Side-chain replacements in a nanobody against a Shewanella MarR family regulator

Target, a MarR family transcriptional regulator from Shewanella: MENNTNDLRAVSIFINAMSNHKLSKADILLLNYLMMKYAGFEQGKNFVINQSKIAEDFALKQPNVSRSIKKLVASGLLKSEGLNTFSIDMK

Starting nanobody, numbered sequentially along the chain: QVQLQQSGGGLVQAGGSLRLSCAASGRTSDIVEVGWFRQAPGKEREFVGGINWDSGSATYADSVRGRFTISRDDAKATVYLQMNSLKPEDTAVYYCATKDLSRVRGLYRPQIIWGQGTQVTVSS

Structure prediction before any mutation:
Amino acid sequence: MENNTNDLRAVSIFINAMSNHKLSKADILLLNYLMMKYAGFEQGKNFVINQSKIAEDFALKQPNVSRSIKKLVASGLLKSEGLNTFSIDMK
Amino acid sequence: QVQLQQSGGGLVQAGGSLRLSCAASGRTSDIVEVGWFRQAPGKEREFVGGINWDSGSATYADSVRGRFTISRDDAKATVYLQMNSLKPEDTAVYYCATKDLSRVRGLYRPQIIWGQGTQVTVSS
């Protein structure tokens, strides 16, 4: 597998999240899921996630997704784009 | 899990057109994006373009923008790569791809699922 800018950026984001004492293991696992599921094939491109889609996908696997989303936004790891939409900065 | 079956391809003269197909089967509800890649002899595999599964929004590499179009047939769970104004430089094996997730040691890890590849040859 060739060098992947998205992989390197994802590692940096994940390390920052693990340093944040306000985030639980469940919050970090949700961030891991979002990065791995929704990052596109094009390197260095931000991606956008709709909250309803997150809730559908993740609710089958973990409760309290909405609380974790709020914590990730408060920490700056997700950016709210309005209209129940969030983004992760992959640049 | 998800399987991708490709069809189309072949030999065409410069300026011609071809359409490639990528049919998804299995757990297609988990698909977020389908990407197209190509690999010419002696070169690294390169991104051609991708389409978001739900929205149908597509993006393209600069080298093919305006000539290639990616589309999806919702009923058939199939993605198409329409290649127009083909050039000899477009000669390559073309692959479609999607991501699947696995959980390893408590973390989600992506695995890229590749189609089997199809040869496109553009003669001058």

All structures and outcomes described here were computed, and none was measured by experiment.

(1) The starting nanobody served as the first template and received G106F, Y108R and P110V in CDR3. Tyr108 had packed against target Leu29, Asn32, Tyr33 and Met36, with a backbone hydrogen bond to Asn32. Gly106 had grazed Leu29, and Pro110 had rested on Met36. Predicted affinity was far lower, and the template was kept. The mutant could not be placed reliably, probably because a charged arginine suited the largely nonpolar helical surface less well than an aromatic ring, although the other replacements may have contributed.

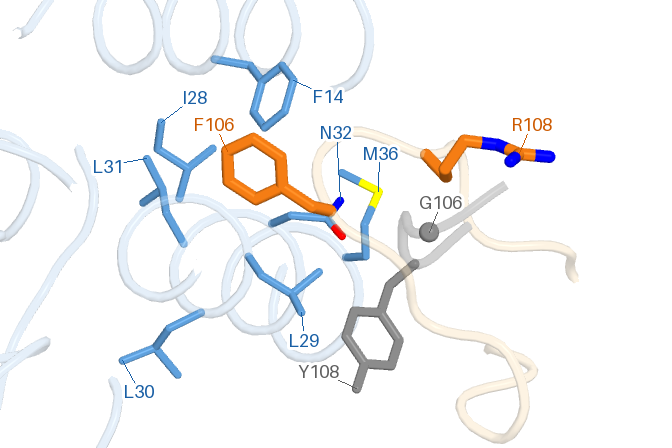
Y108R and G106F laid onto the template pose near target Leu29, Asn32 and Met36, with old side chains gray, new ones orange and target residues blue. Throughout, dashed lines are the polar contacts of just the one model drawn; some don't hold up in repeat predictions, and the text doesn't count them.

(2) D30W in CDR1 was combined with K99R and L101Q in CDR3. Asp30 had formed a salt bridge and a backbone hydrogen bond with target Lys37. Lys99 had hydrogen-bonded to the backbone of target Ala39 and lain against Phe41, while Leu101 had covered target Tyr33, Met36 and Lys37. The mutant had far lower predicted affinity. No dependable pose emerged, and the lost charge pair, the altered hydrogen-bond donor or the loss of a nonpolar leucine could each have been responsible.

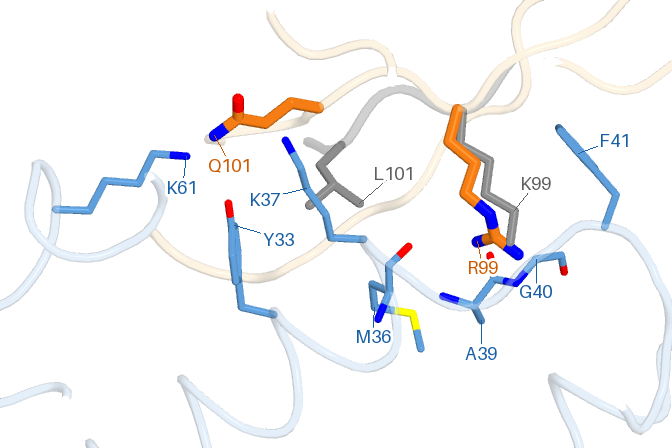
K99R and L101Q laid onto the template pose near target Tyr33, Met36, Lys37, Ala39 and Phe41.

(3) L107W and P110S changed CDR3 residues that had touched target Asn32 and Met36, respectively. Predicted affinity was higher, and this mutant became the template. Trp107 kept the contact with Asn32 and also reached target Phe14, Ile28 and Leu29, while Ser110 stayed against Met36. The broad indole ring probably buried more nonpolar surface, outweighing the loss of a salt bridge between binder Asp54 and target Lys53, though neither replacement was tested alone.

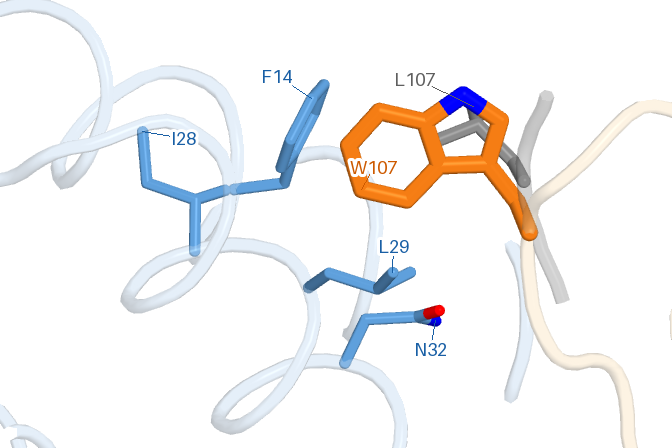
L107W beside target Phe14, Ile28, Leu29 and Asn32.

(4) The next mutant carried K99F, W107S and S110F. Lys99 had engaged target Ala39 and Phe41, Trp107 the patch around Ile28, and Ser110 the side of Met36. Affinity was predicted to be far lower. The binding geometry was uncertain, but phenylalanine cannot donate lysine's side-chain hydrogen bond and serine covers little of an indole's area, so either loss could have mattered.

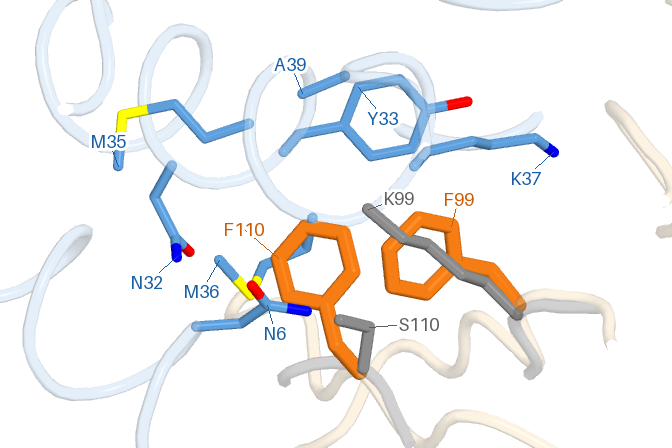
S110F and K99F laid onto the template pose near target Met35, Met36, Lys37 and Ala39.

(5) V32I was paired with Y108K. Val32 of CDR1 had rested on target Lys37 and Tyr38, and Tyr108 in this template reached target Phe58 as well as its original partners. The pair gave much lower predicted affinity, with no well-defined complex. Since isoleucine is only slightly larger than valine, the exchange of an extensively packed ring for a flexible cation was the likelier cause.

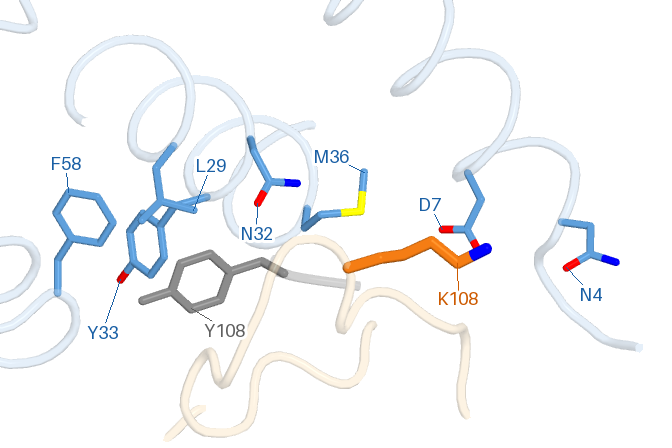
Y108K laid onto the template pose among target Leu29, Asn32, Tyr33, Met36 and Phe58.

(6) V32W, T59D and W107M altered all three CDRs. Val32 had contacted target Lys37 and Tyr38, Thr59 had brushed Glu42 and Lys45, and Trp107 had spanned Phe14, Ile28, Leu29 and Asn32. Predicted affinity was essentially unchanged, and the template stayed. Trp32 lay against target Tyr38, Gly40, Lys45 and Phe47, and Asp59 formed a salt bridge with Lys45, which binder Glu33 now touched too. Met107 retained only target Phe14 and Asn32, so gains around Lys45 may have offset poorer packing by CDR3.

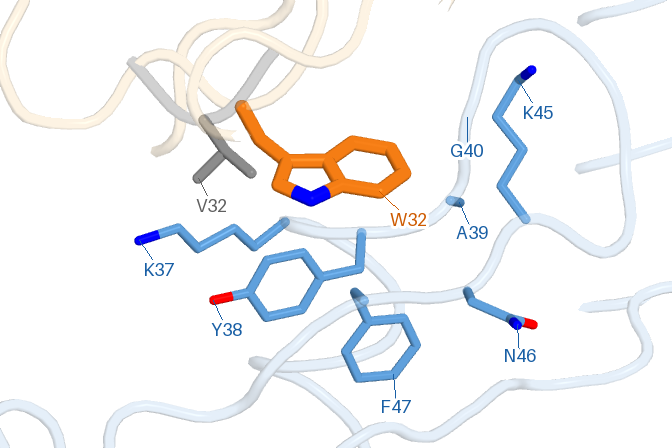
V32W beside target Lys37, Tyr38, Gly40, Lys45 and Phe47.

(7) S29T and G106E involved a CDR1 serine with no steady contact and a CDR3 glycine that skimmed target Leu29. Predicted affinity was lower. Neither new residue held a contact, but the nanobody shifted: its Lys99 hydrogen bond moved from the backbone of target Ala39 to that of Met35, its Val32 left Tyr38, and its Tyr108 left Leu29. The contacts did not explain the shift, though glycine may have allowed a loop shape that glutamate disfavored.

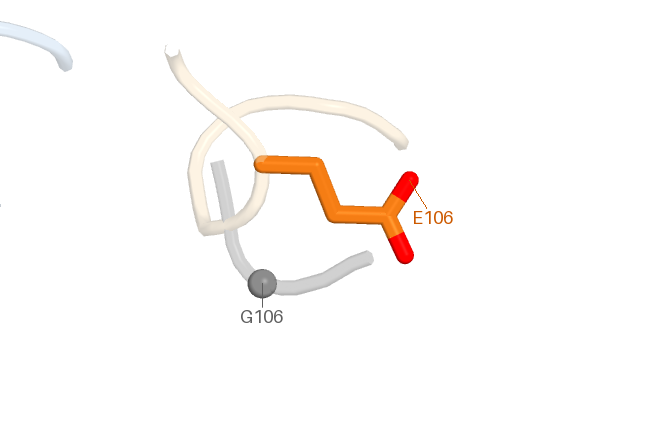
G106E, with no target residue near enough to be drawn.

(8) K99D reversed the charge of the residue bonded to the backbone of target Ala39, and S110P restored the original residue against target Met36. Far lower affinity was predicted, and no trustworthy pose was found. Proline had been accommodated in the starting design, which pointed to Asp99. Its short, acidic side chain could neither donate a hydrogen bond to a carbonyl nor match lysine's reach along target Phe41.

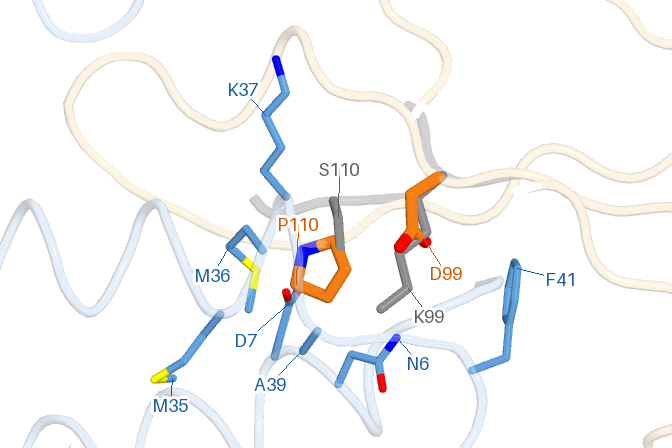
K99D and S110P laid onto the template pose near target Met36, Ala39 and Phe41.

(9) D54E in CDR2 accompanied A97G and R103F in CDR3. Asp54 had no stable partner in the template, Ala97 had packed against target Phe41, and Arg103 had only grazed target Leu29. The mutant showed higher predicted affinity and became the new template. Glu54 formed a salt bridge with target Lys53 and Phe103 settled on Leu29, whereas Gly97 scarcely met Phe41. The longer acid probably reached the lysine more easily, and a phenyl ring should suit leucine better than a charged group does, but their contributions were not separated.

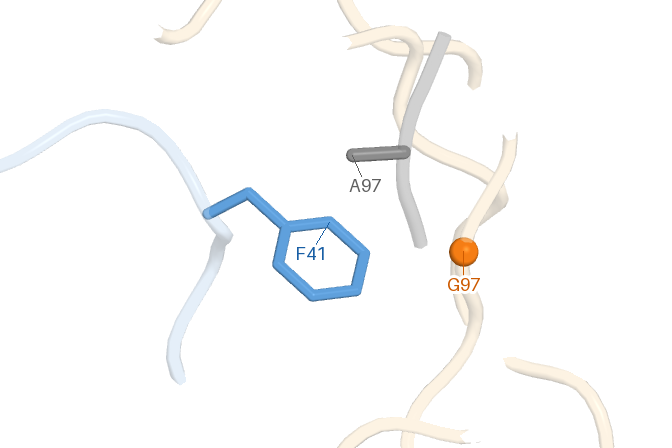
A97G beside target Phe41.

(10) W107V and Y108S replaced neighboring aromatic residues. Trp107 had covered target Ile28, Leu29 and Asn32, and Tyr108 the adjoining surface out to Met36 and Phe58. Predicted affinity was far lower, and the nanobody had no reliable placement. Valine and serine were presumably too small to cover this face of the helix.

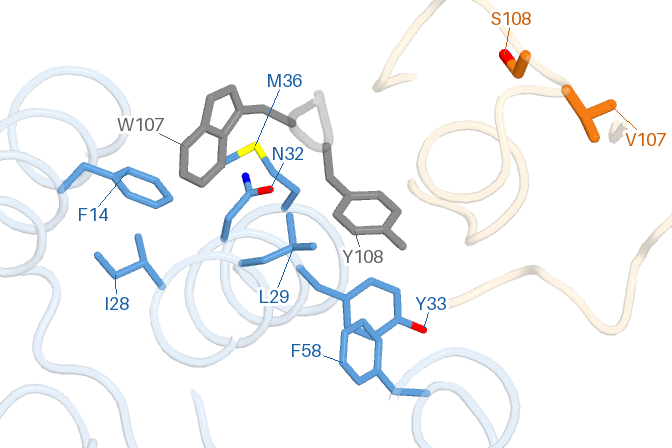
Y108S and W107V laid onto the template pose near target Ile28, Leu29, Asn32, Tyr33, Met36 and Phe58.

(11) Tyrosines were introduced by E33Y and V34Y in CDR1 and W107Y in CDR3. Glu33 had packed against target Phe41 and hydrogen-bonded to its backbone, Val34 had brushed the same residue, and Trp107 had lain on Ile28, Leu29 and Asn32. The result was a far lower predicted affinity. Tyr33 contacted target Gly40 and Phe41 without the hydrogen bond, Tyr34 remained marginal, and Tyr107 only skimmed Leu29 and Asn32. An aromatic ring alone apparently substituted for neither the polar bond nor the larger indole.

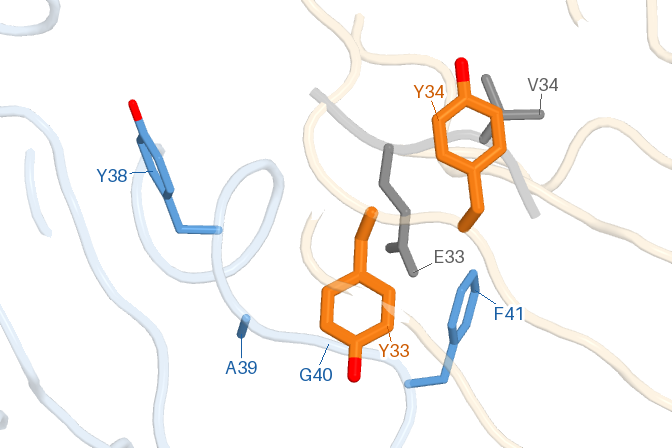
E33Y and V34Y beside target Tyr38, Ala39, Gly40 and Phe41.

(12) G35A, Y108K and R109Y were made together. Gly35 and Arg109 had lightly touched target Phe41 and Met36, respectively, while Tyr108 had sat among Leu29, Asn32, Tyr33, Met36 and Phe58. Computed affinity was much lower, and the pose was unresolved. Mutant 5 had behaved alike with Y108K in different company, strengthening the inference that the tyrosine mattered.

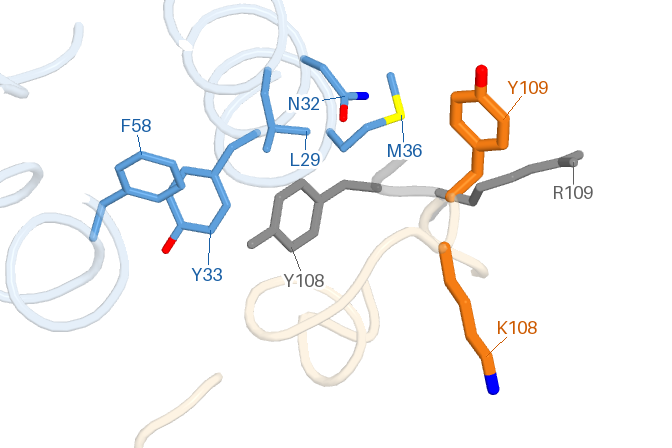
Y108K and R109Y laid onto the template pose near target Leu29, Asn32, Tyr33, Met36 and Phe58.

(13) E33F and K99Y replaced residues that had both packed against target Phe41 while hydrogen-bonding to the target backbone, at Phe41 and Ala39 respectively. This mutant was far lower in predicted affinity. It yielded no credible complex, possibly because rigid rings could not reproduce the bonds that flexible polar side chains had made to this loop.

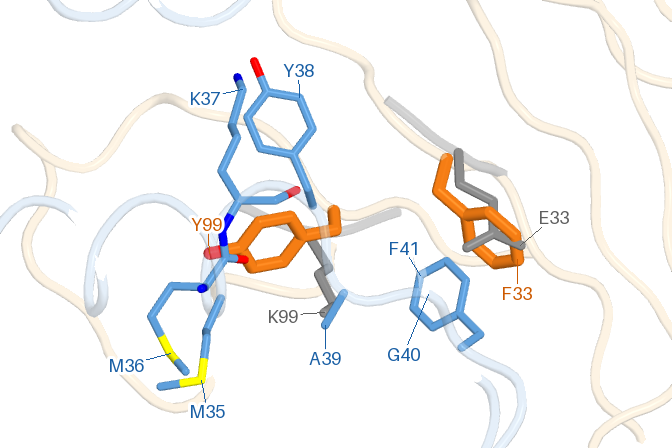
K99Y and E33F laid onto the template pose near target Tyr38, Ala39, Gly40 and Phe41.

(14) F103R and W107L returned two CDR3 positions to their starting residues. Phe103 had rested on target Leu29, and Trp107 on Ile28, Leu29 and Asn32. Predicted affinity was far lower. Arg103 hardly reached Leu29, and Leu107 contacted target Phe14 and Asn32. Together with mutants 3 and 9, this suggested that covering the nonpolar Ile28 and Leu29 was valuable.

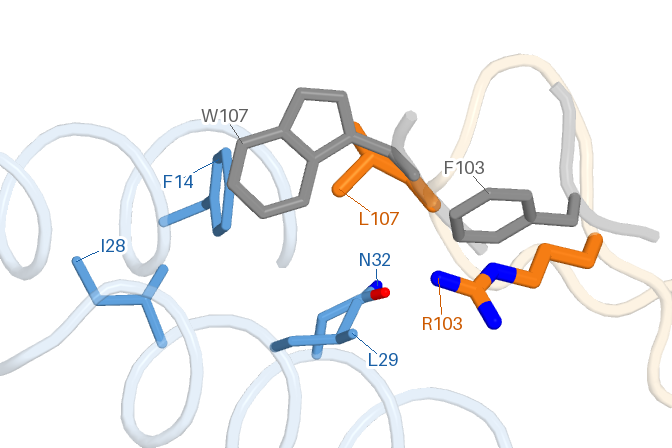
W107L and F103R beside target Phe14, Ile28, Leu29 and Asn32.

(15) T98I, S110T and I112W all lay in CDR3. Thr98 had grazed target Phe41, Ile112 had packed against it, and Ser110 had contacted Met36. Lower affinity was predicted. Thr110 and Trp112 kept those partners, while Ile98 had none. The nanobody shifted, so that its Glu54 gained bonds to target Lys37 and Tyr38, but its Val32, Phe37 and Phe47 lost their packing on target Tyr38, Phe41 and Glu42, respectively. Added bulk near Phe41 may have displaced the framework.

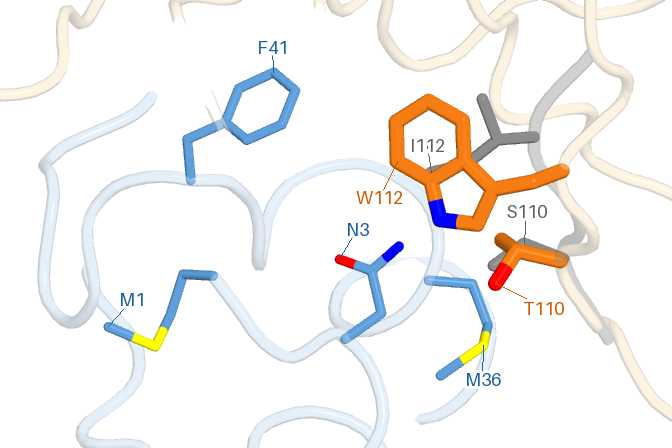
I112W and S110T beside target Met1, Asn3, Met36 and Phe41.

(16) K99V and W107F replaced the lysine at target Ala39 and Phe41 and the tryptophan at target Ile28, Leu29 and Asn32. The predicted affinity was much lower, and no pose could be assigned with confidence. Valine's inability to hydrogen-bond through its side chain was a plausible cause, although the smaller ring at 107 may have added to the loss.

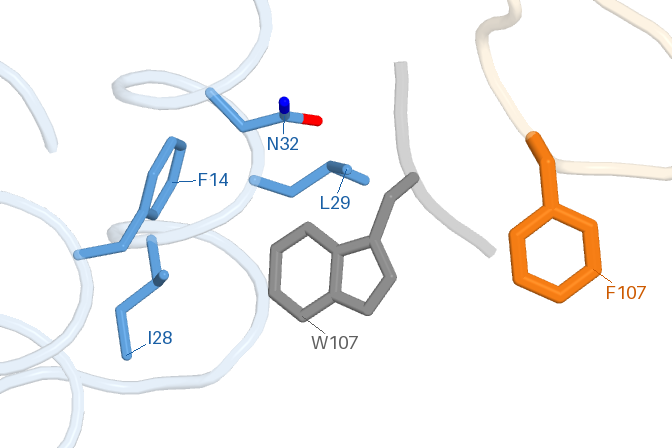
W107F laid onto the template pose near target Phe14, Ile28, Leu29 and Asn32.

(17) G97A was joined by R109P and S110L. Gly97 had been in slight contact with target Phe41 and Arg109 with Met36, against which Ser110 had packed. Predicted affinity came out far lower. In a shifted pose, Ala97 met Phe41, Leu110 touched target Ala10, Met35 and Met36, and Leu110 and Ile112 made backbone hydrogen bonds to target Asp7 and Thr5. However, binder Val32, Leu101 and Trp107 lost their hold on target Tyr38, Lys37 and Asn32, respectively. The new contacts near the target's N-terminus apparently did not repay those losses.

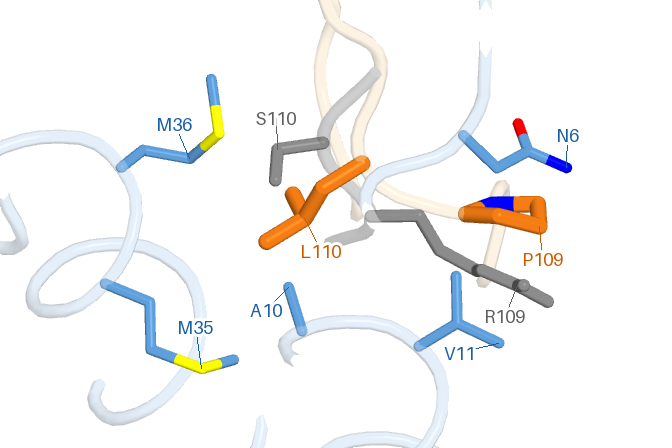
S110L and R109P near target Asn6, Ala10, Val11, Met35 and Met36, with the template laid onto the new pose.

(18) E54A, K99L and W107T altered the binder's salt bridge to target Lys53, its contacts with Ala39 and Phe41, and its cover over Ile28, Leu29 and Asn32. The combination had far lower predicted affinity and no dependable binding geometry. Leucine preserved the hydrocarbon character of lysine but not its amino group, though any of the three replacements could have been costly.

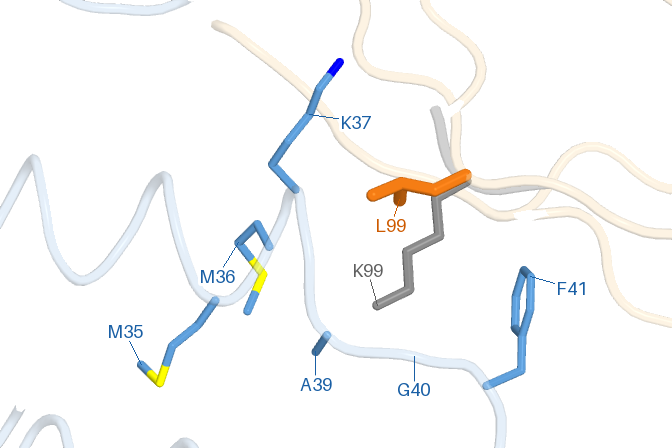
K99L laid onto the template pose near target Met36, Ala39, Gly40 and Phe41.

(19) S110G and I112M changed residues that had packed against target Met36 and Phe41, respectively. Affinity was computed to be far lower. Met112 still met Phe41, but Gly110 made little contact with Met36. Binder Val32, Leu101 and Tyr108 lost target Tyr38, Tyr33 and Leu29, respectively, although Lys99 gained a bond to the Met35 backbone and Trp107 reached Phe14. Both new residues are more flexible and may have loosened CDR3.

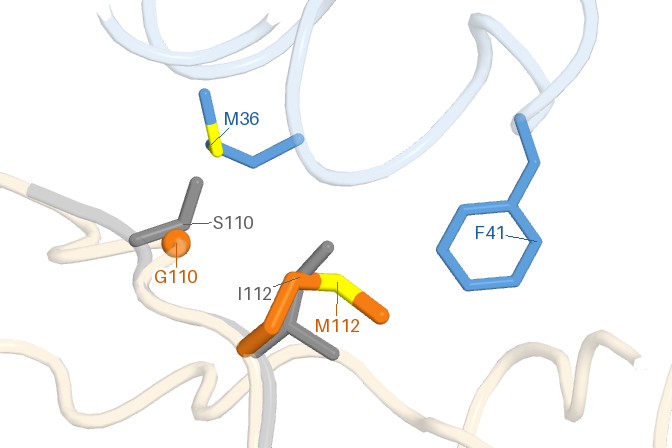
I112M and S110G near target Met36 and Phe41, with the template laid onto the new pose.

The best design was mutant 9, which carried D54E, A97G, R103F, L107W and P110S. Its predicted affinity was far higher than that of the starting nanobody, and its interface was modelled with moderate confidence.

Final sequence: QVQLQQSGGGLVQAGGSLRLSCAASGRTSDIVEVGWFRQAPGKEREFVGGINWESGSATYADSVRGRFTISRDDAKATVYLQMNSLKPEDTAVYYCGTKDLSFVRGWYRSQIIWGQGTQVTVSS

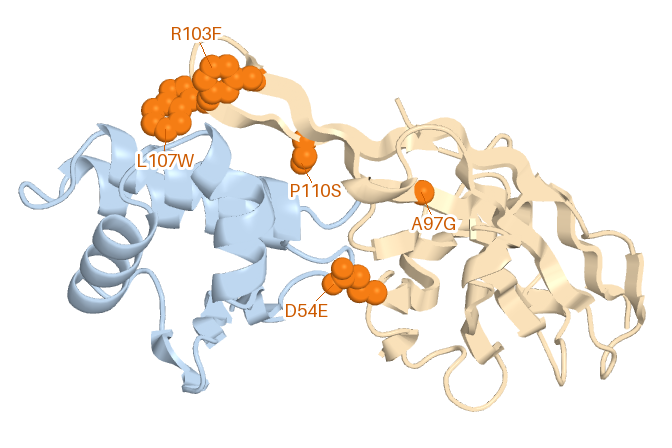
The final complex, with the target pale blue, the nanobody pale orange and the side chains that differ from the start as orange spheres.

On the target's helical face, the predictions favored large nonpolar side chains: binder Phe103 and Trp107 around target Leu29, Tyr108 across Asn32, Tyr33, Met36 and Phe58, and Leu101 alongside. At the adjoining target loop they favored long polar side chains, Lys99 and Glu33, bonded to the backbone, with binder Phe37, Phe47 and Ile112 enclosing target Phe41. The preferred design also placed a small serine at 110 against target Met36 and a glutamate at 54 within reach of target Lys53.

The clearest thing to avoid was replacement of binder Lys99 or Tyr108, since every such mutant lacked a reliable pose. The predictions also generally disfavored smaller residues at 107, rings at 33, and changes that gained new contacts by shifting the nanobody off established ones. Because replacements always came in groups, these preferences for individual positions remained inferences.